A glutamate projects from a helix of the UPF0102 protein VCB98_03360, offering a negative charge amid largely nonpolar neighbours. This helix and the adjacent strands and loops form the site that a nanobody is designed to recognise. Every structure and binding outcome here is a prediction, with no affinity measurement behind it.

Target: MSRERGKAAETFAEQWLAQKGLQPLERNLHLAGAELDLVMLDGDTVVFVEVRHRQQDDYGDGIETVSRRKRRLMARAAECFMATRGPDRDGRFDLIAIDGSLESPRIDWLPDAFDLDDI

Starting nanobody: QVQLQESGGGLVQAGGSLRLSCAASGSTSSILIMGWYRQAPGKEREFVAGILGDSITLYADSVKGRFTISRDNDTVYLQMNSLKPEDTAVYYCAAFLYRKSLSEKRIIYWGQGTQVTVSS

Here is the predicted structure of the unmutated complex.
């Protein structure tokens, strides 16, 4: 995936979620062999956000494009992060799907998009 | 139920070494992460080191290069080298159970703690 286009989409998603009341914690966190796009706080809950930016027609669901292997790596990274920064906190995975240009996007926000048992 | 037994704490001169051990017993098959936290008087508990499974290790920046965590089955070890007075704290072993979802309450078992004192 293009690193430059991915950064723009992540910046957009972070700002969009911040307007919804989430607080930024980390971006592009590398941990346990995986990269977490965004890490944010929703109150006391740590939110790990996967950002997808789609500019062409894609008849598949954005969730269906996050592979089982990637979800497994994200889960390991998330558990490691929470052990270091907030062992007593709740966590969740969210998906932000951005369709179209970042100037006129369509945003789908799927809170709690993955469970560890779905891996 | 999981029980954790720490050992190996004590008094040491700055620059010295200590090796902590933590043996887990009981229903240990669900343990995902074992690790060490420490708490100095009047301060909040802080993460020191952790191990996921038997190979993925994590360290606080303040101990990287000086401390090494390892795990043999249900016993975790913390080798602490080049100790500094700032490392003085009660060290707690912790065991984090596997959970089906990050939104489920995490179950954490704690040891009773072992004192580490580093004199200058």
């Amino acid at each position: 995936m293009s690193r430059e286009r991915g950064k723009a989409a992540e910046t957009f998603a972070e700002q969009w979620l911040a307007q919804k009341g989430l607080q930024p914690l980390e971006r592009n966190l590398h941990l346990a062999g995986a990269e977490l796009d965004l890490v944010m706080l929703d109150g006391d809950t740590v939110v790990f956000v996967e950002v997808r930016h789609r500019q062409q027609d894609d008849y598949g669901d954005g969730i269906e494009t996050v592979s089982r292997r990637k979800r497994r790596l994200m889960a390991r990274a998330a558990e490691c992060f929470m052990a270091t920064r907030g062992p007593d906190r709740d966590g969740r995975f969210d998906l932000i799907a951005i369709d179209g240009s970042l100037e006129s996007p369509r945003i789908d926000w799927l809170p709690d998009a993955f469970d560890l048992d779905d891996i | 139920q999981v029980q954790l037994q720490e050992s190996g704490g004590g008094l040491v001169q700055a620059g010295g070494s200590l090796r902590l051990s933590c043996a887990a017993s009981g229903s240990t098959s669900s343990i995902l992460i074992m690790g060490w936290y420490r708490q100095a008087p009047g301060k909040e508990r802080e993460f020191v080191a952790g191990i996921l499974g038997d190979s993925i290790t994590l360290y606080a920046d303040s101990v990287k290069g000086r401390f090494t965590i390892s795990r043999d089955n249900d016993t975790v070890y913390l080798q602490m080298n080049s100790l500094k007075p700032e490392d003085t704290a009660v060290y707690y072993c912790a065991a984090f159970l596997y959970r089906k979802s990050l939104s489920e309450k995490r179950i954490i078992y704690w040891g009773q703690g072992t004192q580490v004192t580093v004199s200058s």

Residues are numbered sequentially along each chain, without an antibody numbering scheme. Initially, the binder's CDR1 touches that glutamate, target Glu79, while CDR2 and the framework cover the helix around target Cys80, Ala83 and Thr84. CDR3 forms salt bridges to Glu79 and hydrogen bonds to target Gly91, Asp115 and Leu116. Each round makes swaps in the parent sequence, the best binder so far, and is judged against it.

## Round 1: Lys100Arg and Arg106Gln

In the binder's CDR3, Lys100 makes a backbone hydrogen bond to target Leu116, and Arg106 forms a salt bridge with target Glu79. For the double variant, predicted affinity holds steady, and the parent stays. Arg100 keeps the backbone bond, which needs no particular side chain. Gln106 only grazes target Glu79 and Pro87, suggesting that this salt bridge is dispensable.

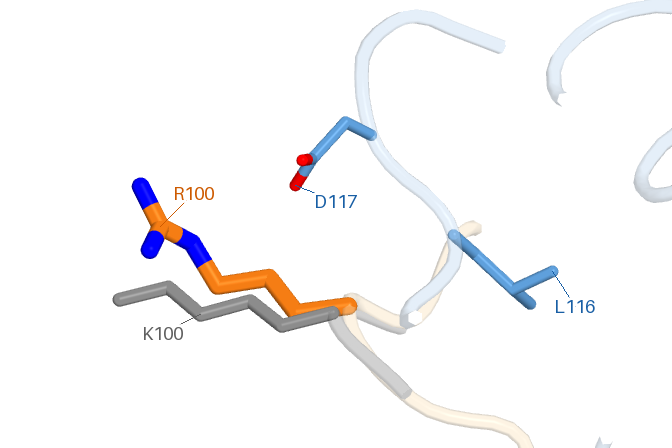
Lys100Arg near target Leu116 and Asp117, with the old side chain gray, the new one orange and target residues blue. Each close-up shows one of several predicted models, with close polar atoms joined by dashes; the text follows the consensus of the predictions, so the two can differ.

## Round 2: Leu52Trp and Leu102Ile

Binder Leu52, in CDR2, rests against target Cys80. Leu102, in CDR3, nestles among target Phe48, Glu79, Met82, Gly91, Phe93 and Leu116, bonding to the Gly91 backbone. The predicted verdict is detrimental, and both swaps are dropped. Trp52 adds target Arg76. Ile102 trades Met82 and Leu116 for Arg92, and binder Lys100 loses its backbone bond. Isoleucine's branching near the backbone may shift the loop, although tryptophan's bulk could also be responsible.

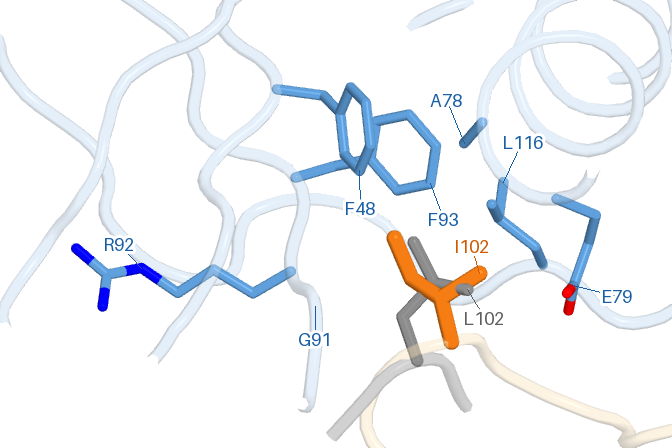
Leu102Ile among target Phe48, Glu79, Gly91, Arg92, Phe93 and Leu116.

## Round 3: Leu32Arg and Arg99Lys

Both binder residues meet target Glu79, Leu32 from CDR1 by packing and Arg99 from CDR3 by a salt bridge. Relative to the parent sequence, the variant is predicted to bind far worse, and it is discarded. No reliable bound arrangement emerges, so contacts cannot explain the loss, but positive charge near Glu79 appears insufficient by itself.

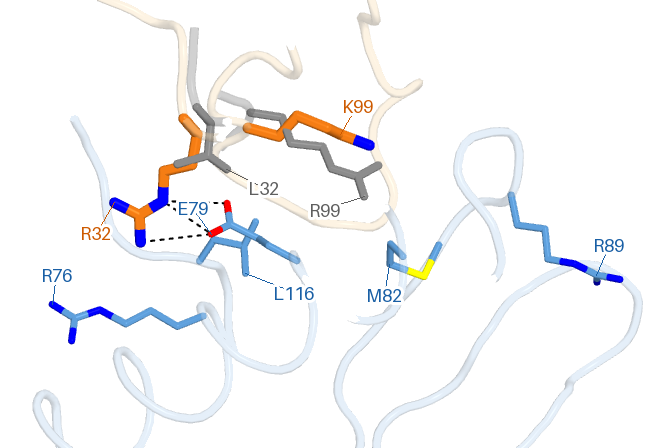
Leu32Arg and Arg99Lys with target Arg76, Glu79, Met82, Arg89 and Leu116.

## Round 4: Lys100Arg and Ser103Arg

Binder Lys100 and Ser103, both in CDR3, make backbone hydrogen bonds to target Leu116 and Gly91, respectively. The swaps make a predicted tighter binder, which becomes the parent sequence. Arg100 now bonds to the backbone of target Asp117. Arg103 gives up the Gly91 bond but forms a salt bridge with target Asp112 and lies against target Arg92, while binder Leu102 gains a backbone bond to target Asp115. The new ion pair plausibly outweighs repulsion from Arg92, though this round cannot separate the swaps.

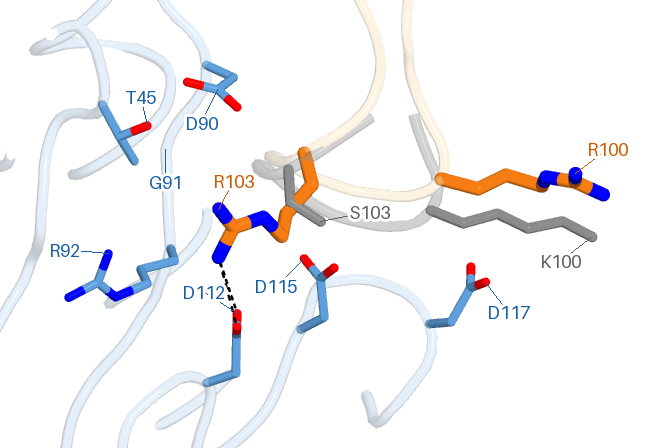
Ser103Arg and Lys100Arg beside target Gly91, Arg92, Asp112, Asp115 and Asp117.

## Round 5: Leu52Phe and Leu102Glu

Binder Leu52 touches target Arg76 and Cys80, while Leu102 occupies the pocket lined by target Phe48, Phe93 and Leu116. Predicted affinity declines sharply, so the parent stays. Phe52 keeps the same partners. Glu102 bonds to the Phe93 backbone but loses leucine's packing and backbone bonds, and it approaches target Asp112, whose salt bridge to binder Arg103 disappears. An acid probably suits neither the oily pocket nor its acidic rim.

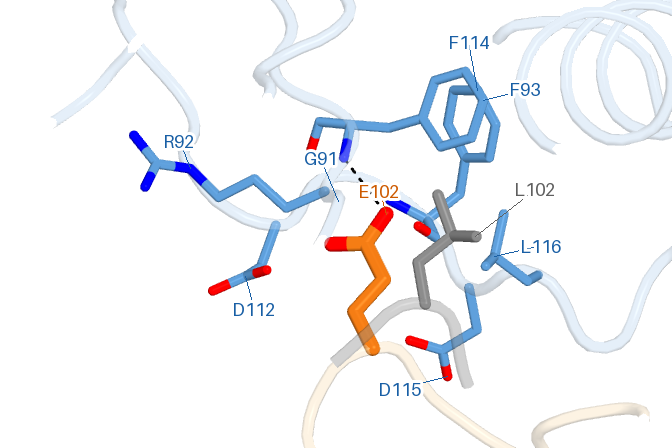
Leu102Glu with target Arg92, Phe93, Asp112, Asp115 and Leu116.

## Round 6: Leu102Ser and Arg106His

Binder Leu102 fills its pocket and bonds through its backbone to target Gly91 and Asp115; Arg106 pairs with target Glu79. The computed effect is inconsequential, and the parent is retained. Ser102 keeps both backbone bonds and adds side-chain hydrogen bonds to the same residues. His106 hydrogen-bonds to Glu79 and touches target Met82. These gains may offset the lost bulk, so position 102 apparently need not be hydrophobic.

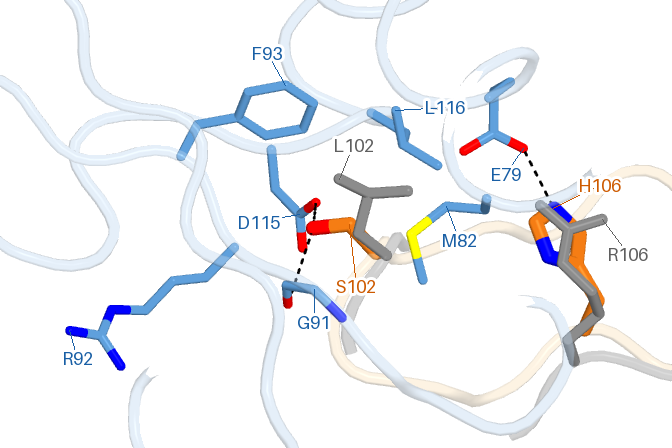
Leu102Ser and Arg106His with target Glu79, Met82, Gly91, Phe93 and Asp115.

## Round 7: Arg103Gln

Binder Arg103 lies along target Arg92 and pairs with target Asp112. In the model, the glutamine variant binds worse than the parent sequence, and it is set aside. Gln103 makes only a backbone bond to target Gly91, and binder Leu102 loses its bond to target Asp115. This single swap suggests that arginine's charge and reach help hold the loop in place.

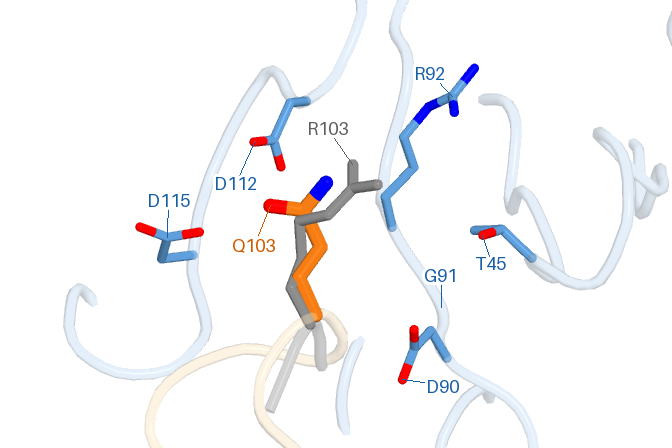
Arg103Gln near target Gly91, Arg92, Asp112 and Asp115.

## Round 8: Ile107Thr

Binder Ile107, in CDR3, has no consistent contact with the target. Threonine here is predicted to make a tighter binder and enters the parent sequence. It makes no lasting contact either, so the interface does not explain the gain; an effect on the loop's own shape is one possibility.

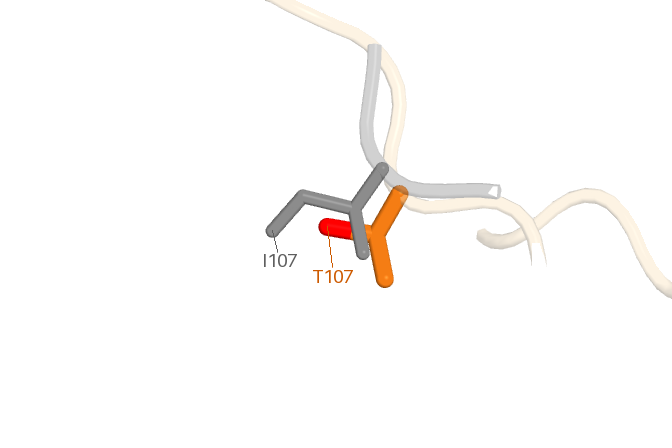
Ile107Thr, with no target residue close enough to be drawn.

## Round 9: Leu32Val and Ile33Val

In the binder's CDR1, Leu32 leans on target Glu79, and Ile33 now meets target Cys80. For this variant, modelled affinity declines, and neither swap is kept. Both valines lose steady contact with the target, probably because they are too short to reach the helix.

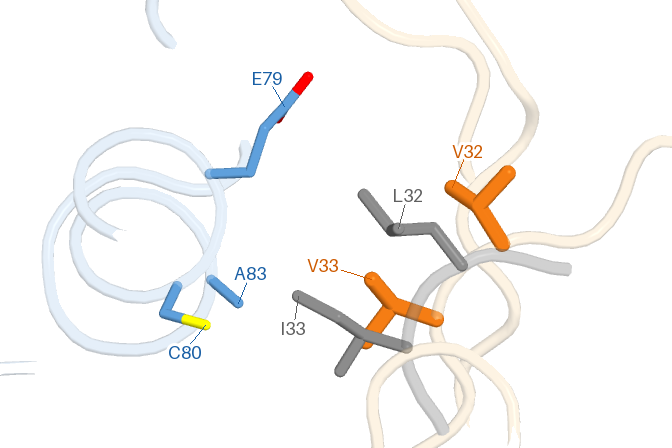
Leu32Val and Ile33Val facing target Glu79, Cys80 and Ala83.

## Round 10: Arg106Leu

Binder Arg106 holds target Glu79 through a salt bridge and a hydrogen bond to its backbone. The swap is predicted to be inconsequential, leaving the parent unchanged. Leu106 gives up both interactions and settles against target Pro87. As rounds 1 and 6 suggested, this position seems not to need a charge, perhaps because binder Arg99 already pairs with Glu79.

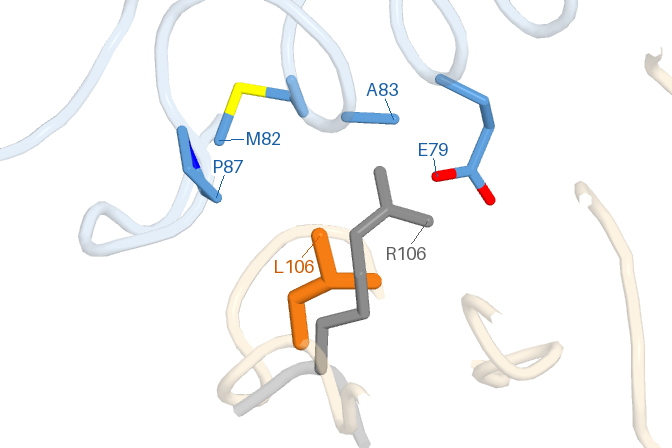
Arg106Leu near target Glu79, Met82, Ala83 and Pro87.

## Round 11: Arg103Tyr and Ile108His

In the binder's CDR3, Arg103 pairs with target Asp112 and Ile108 rests on target Pro87. Relative to the parent sequence, predicted binding is far worse, and the pair is rejected. The model finds no dependable placement for the binder. Removing a salt bridge and an aliphatic contact together may be too costly, but their shares are unknown.

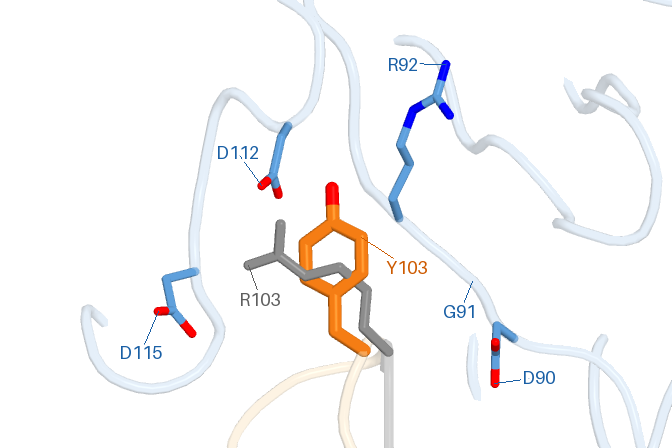
Arg103Tyr near target Gly91, Arg92, Asp112 and Asp115.

## Round 12: Arg103Asn

This swap changes only binder Arg103, the partner of target Asp112. Asparagine makes a much looser binder in the prediction and is not adopted. Like glutamine, it bonds only to the backbone of target Gly91, while binder Leu102 loses target Asp115. The missing salt bridge likely matters, though the contacts do not explain why asparagine fares worse than glutamine.

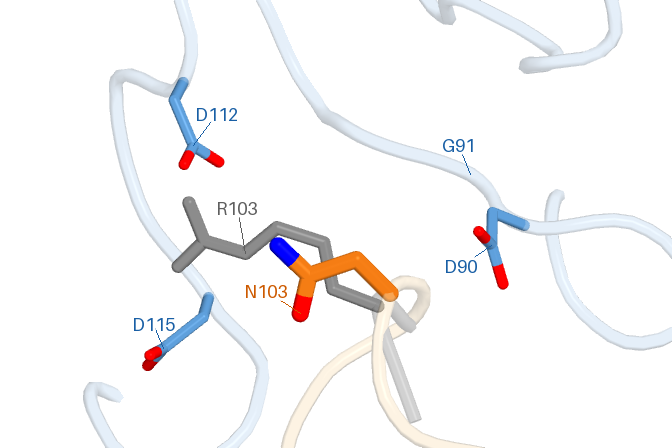
Arg103Asn with target Asp90, Gly91, Asp112 and Asp115.

## Round 13: Leu52Ile and Leu58Asn

These two binder CDR2 leucines flank target Cys80, and Leu58 also touches target Leu31. Computed affinity declines, so both leucines remain. Ile52 still meets Cys80, but Asn58 exchanges its nonpolar contacts for a hydrogen bond to target Thr84. That bond may be poor compensation for uncovering a hydrophobic patch, although Ile52 could contribute to the loss.

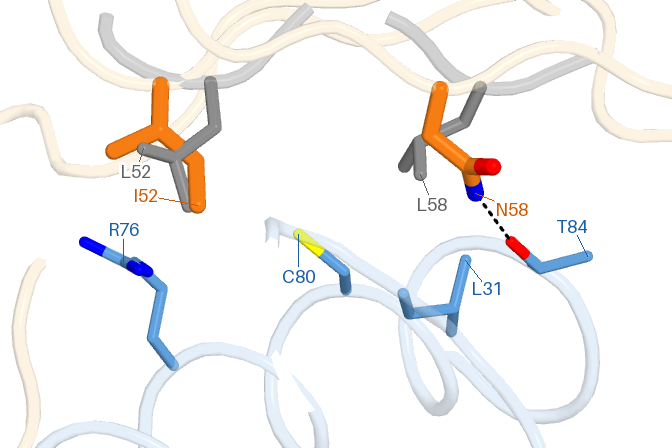
Leu52Ile and Leu58Asn with target Leu31, Arg76, Cys80 and Thr84.

## Round 14: Leu58Arg and Leu102Phe

Binder Leu58 covers target Leu31 and Cys80, and Leu102 sits in its pocket, bonded to the backbone of target Gly91. The predicted effect is strongly detrimental, and the parent stays. Arg58 keeps both contacts and bonds to target Thr84. Phe102 remains in the pocket but loses the Gly91 bond. The ring may displace the loop, or arginine's charge may be unwelcome on a nonpolar patch.

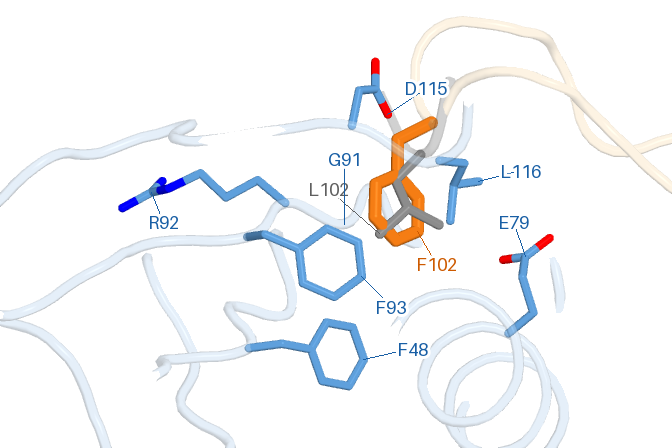
Leu102Phe among target Phe48, Gly91, Arg92, Phe93 and Leu116.

## Round 15: Arg103Ser

Binder Arg103, paired with target Asp112, reverts to the starting serine. The variant is expected to bind worse than the parent sequence, so arginine stays. The backbone bond to target Gly91 returns, but the salt bridge and binder Leu102's bond to target Asp115 vanish. Because Arg100 is still present, this reversal supports crediting Arg103 with at least part of the gain in round 4.

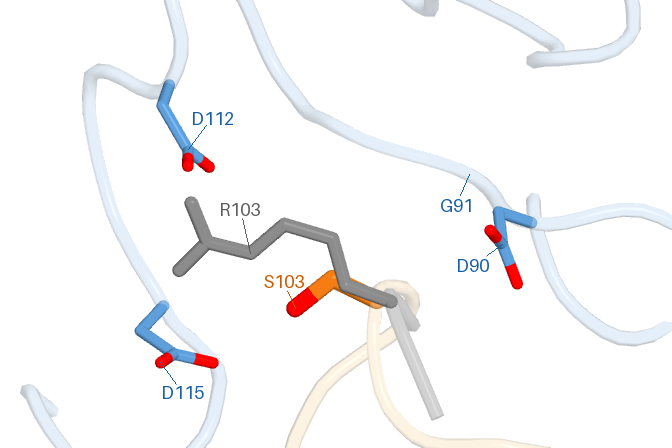
Arg103Ser near target Asp90, Gly91, Asp112 and Asp115.

## Round 16: Arg99Asn and Arg103Asp

Binder Arg99 and Arg103 form salt bridges with target Glu79 and Asp112, respectively. The swaps yield a far looser predicted binder and are discarded. No trustworthy complex is obtained. Losing both ion pairs and bringing an acid toward Asp112 is a plausible cause.

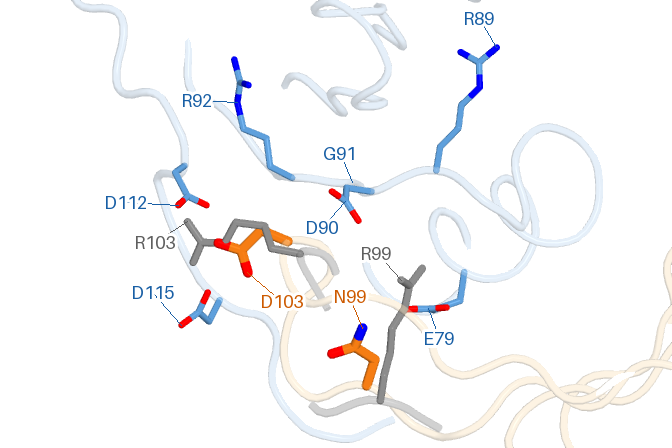
Arg99Asn and Arg103Asp with target Glu79, Arg92, Asp112 and Asp115.

## Round 17: Ile108Tyr

Binder Ile108 lies against target Pro87. With tyrosine, predicted affinity declines, and the parent is retained. Tyr108 hydrogen-bonds to target Asp88 but leaves Pro87, as does the binder's framework residue Tyr37. Close nonpolar contact with the proline appears to be worth more than the new polar bond.

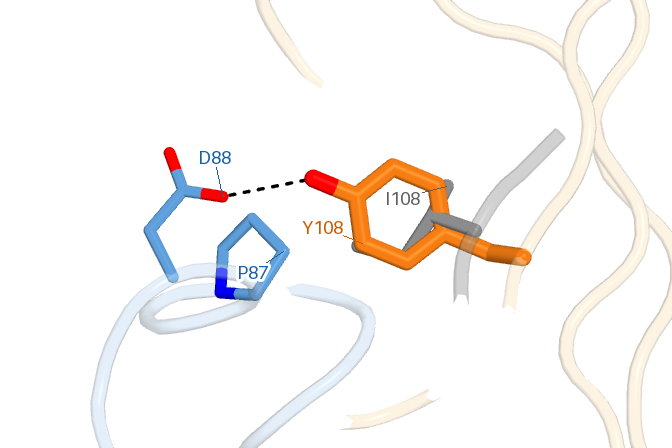
Ile108Tyr beside target Pro87 and Asp88.

## Round 18: Ile33Trp and Arg106Gln

Binder Ile33 touches target Cys80, and Arg106 pairs with target Glu79. The predicted verdict is beneficial, and both swaps join the parent sequence. Trp33 spreads over target Ala83 and Thr84, while Gln106 only brushes Glu79. Binder Arg103 also gains a backbone bond to target Gly91. A broad ring plausibly suits these small helix residues, and position 106 has tolerated change before, but neither swap is tested alone.

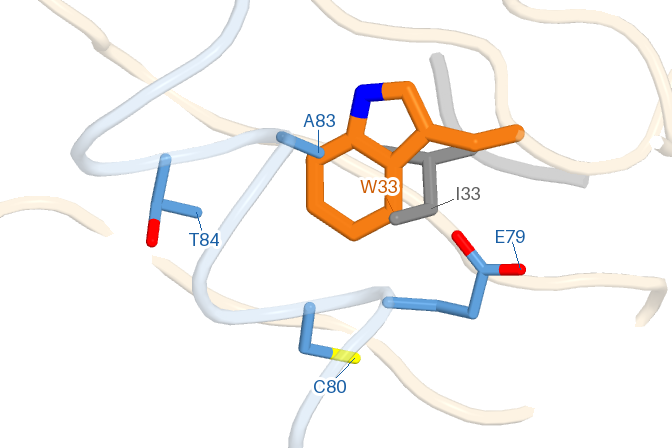
Ile33Trp against the target helix at Glu79, Cys80, Ala83 and Thr84.

## The resulting design

The best design carries Ile33Trp, Lys100Arg, Ser103Arg, Arg106Gln and Ile107Thr. It is predicted to bind far better than the starting nanobody, with a confidently modelled interface.

Final nanobody: QVQLQESGGGLVQAGGSLRLSCAASGSTSSILWMGWYRQAPGKEREFVAGILGDSITLYADSVKGRFTISRDNDTVYLQMNSLKPEDTAVYYCAAFLYRRSLREKQTIYWGQGTQVTVSS

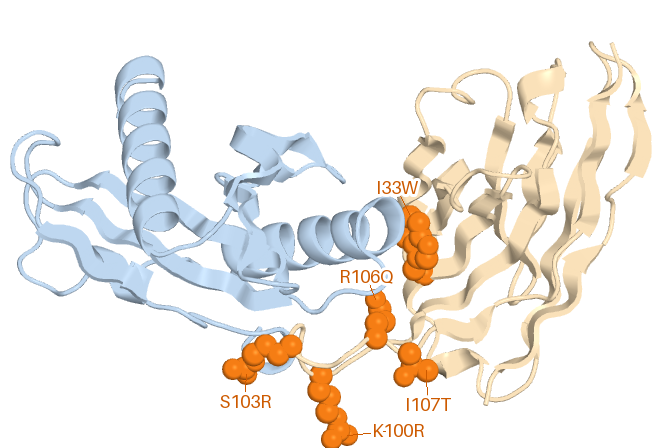
The whole final complex, with the target pale blue, the binder pale orange and the side chains that differ from the start as orange spheres.

## What this target wants

The predictions favor a CDR3 that grips two acidic sites. The clearest preference is arginine at binder position 103, reaching target Asp112; glutamine, asparagine and serine each lower predicted affinity. Arg99 pairs with target Glu79 and seems worth keeping, although it is only ever replaced alongside another residue. Between them, binder residues 100 to 102 hydrogen-bond to target Gly91, Asp115 and Asp117. Position 102 suits leucine, and serine is tolerated alongside His106, whereas paired swaps bringing in isoleucine, phenylalanine or glutamate fare worse.

Along the helix and neighbouring loop, the predictions favor nonpolar side chains with enough reach: binder Leu32 at target Glu79, Trp33 over Ala83 and Thr84, Leu52 and Leu58 around Cys80, and Ile108 on Pro87. Binder position 106 is permissive, and Thr107 is favored for reasons the contacts leave open. The changes to avoid are shortening the two CDR1 side chains, placing an acid near target Asp112, and trading nonpolar packing at binder positions 58 or 108 for a lone hydrogen bond.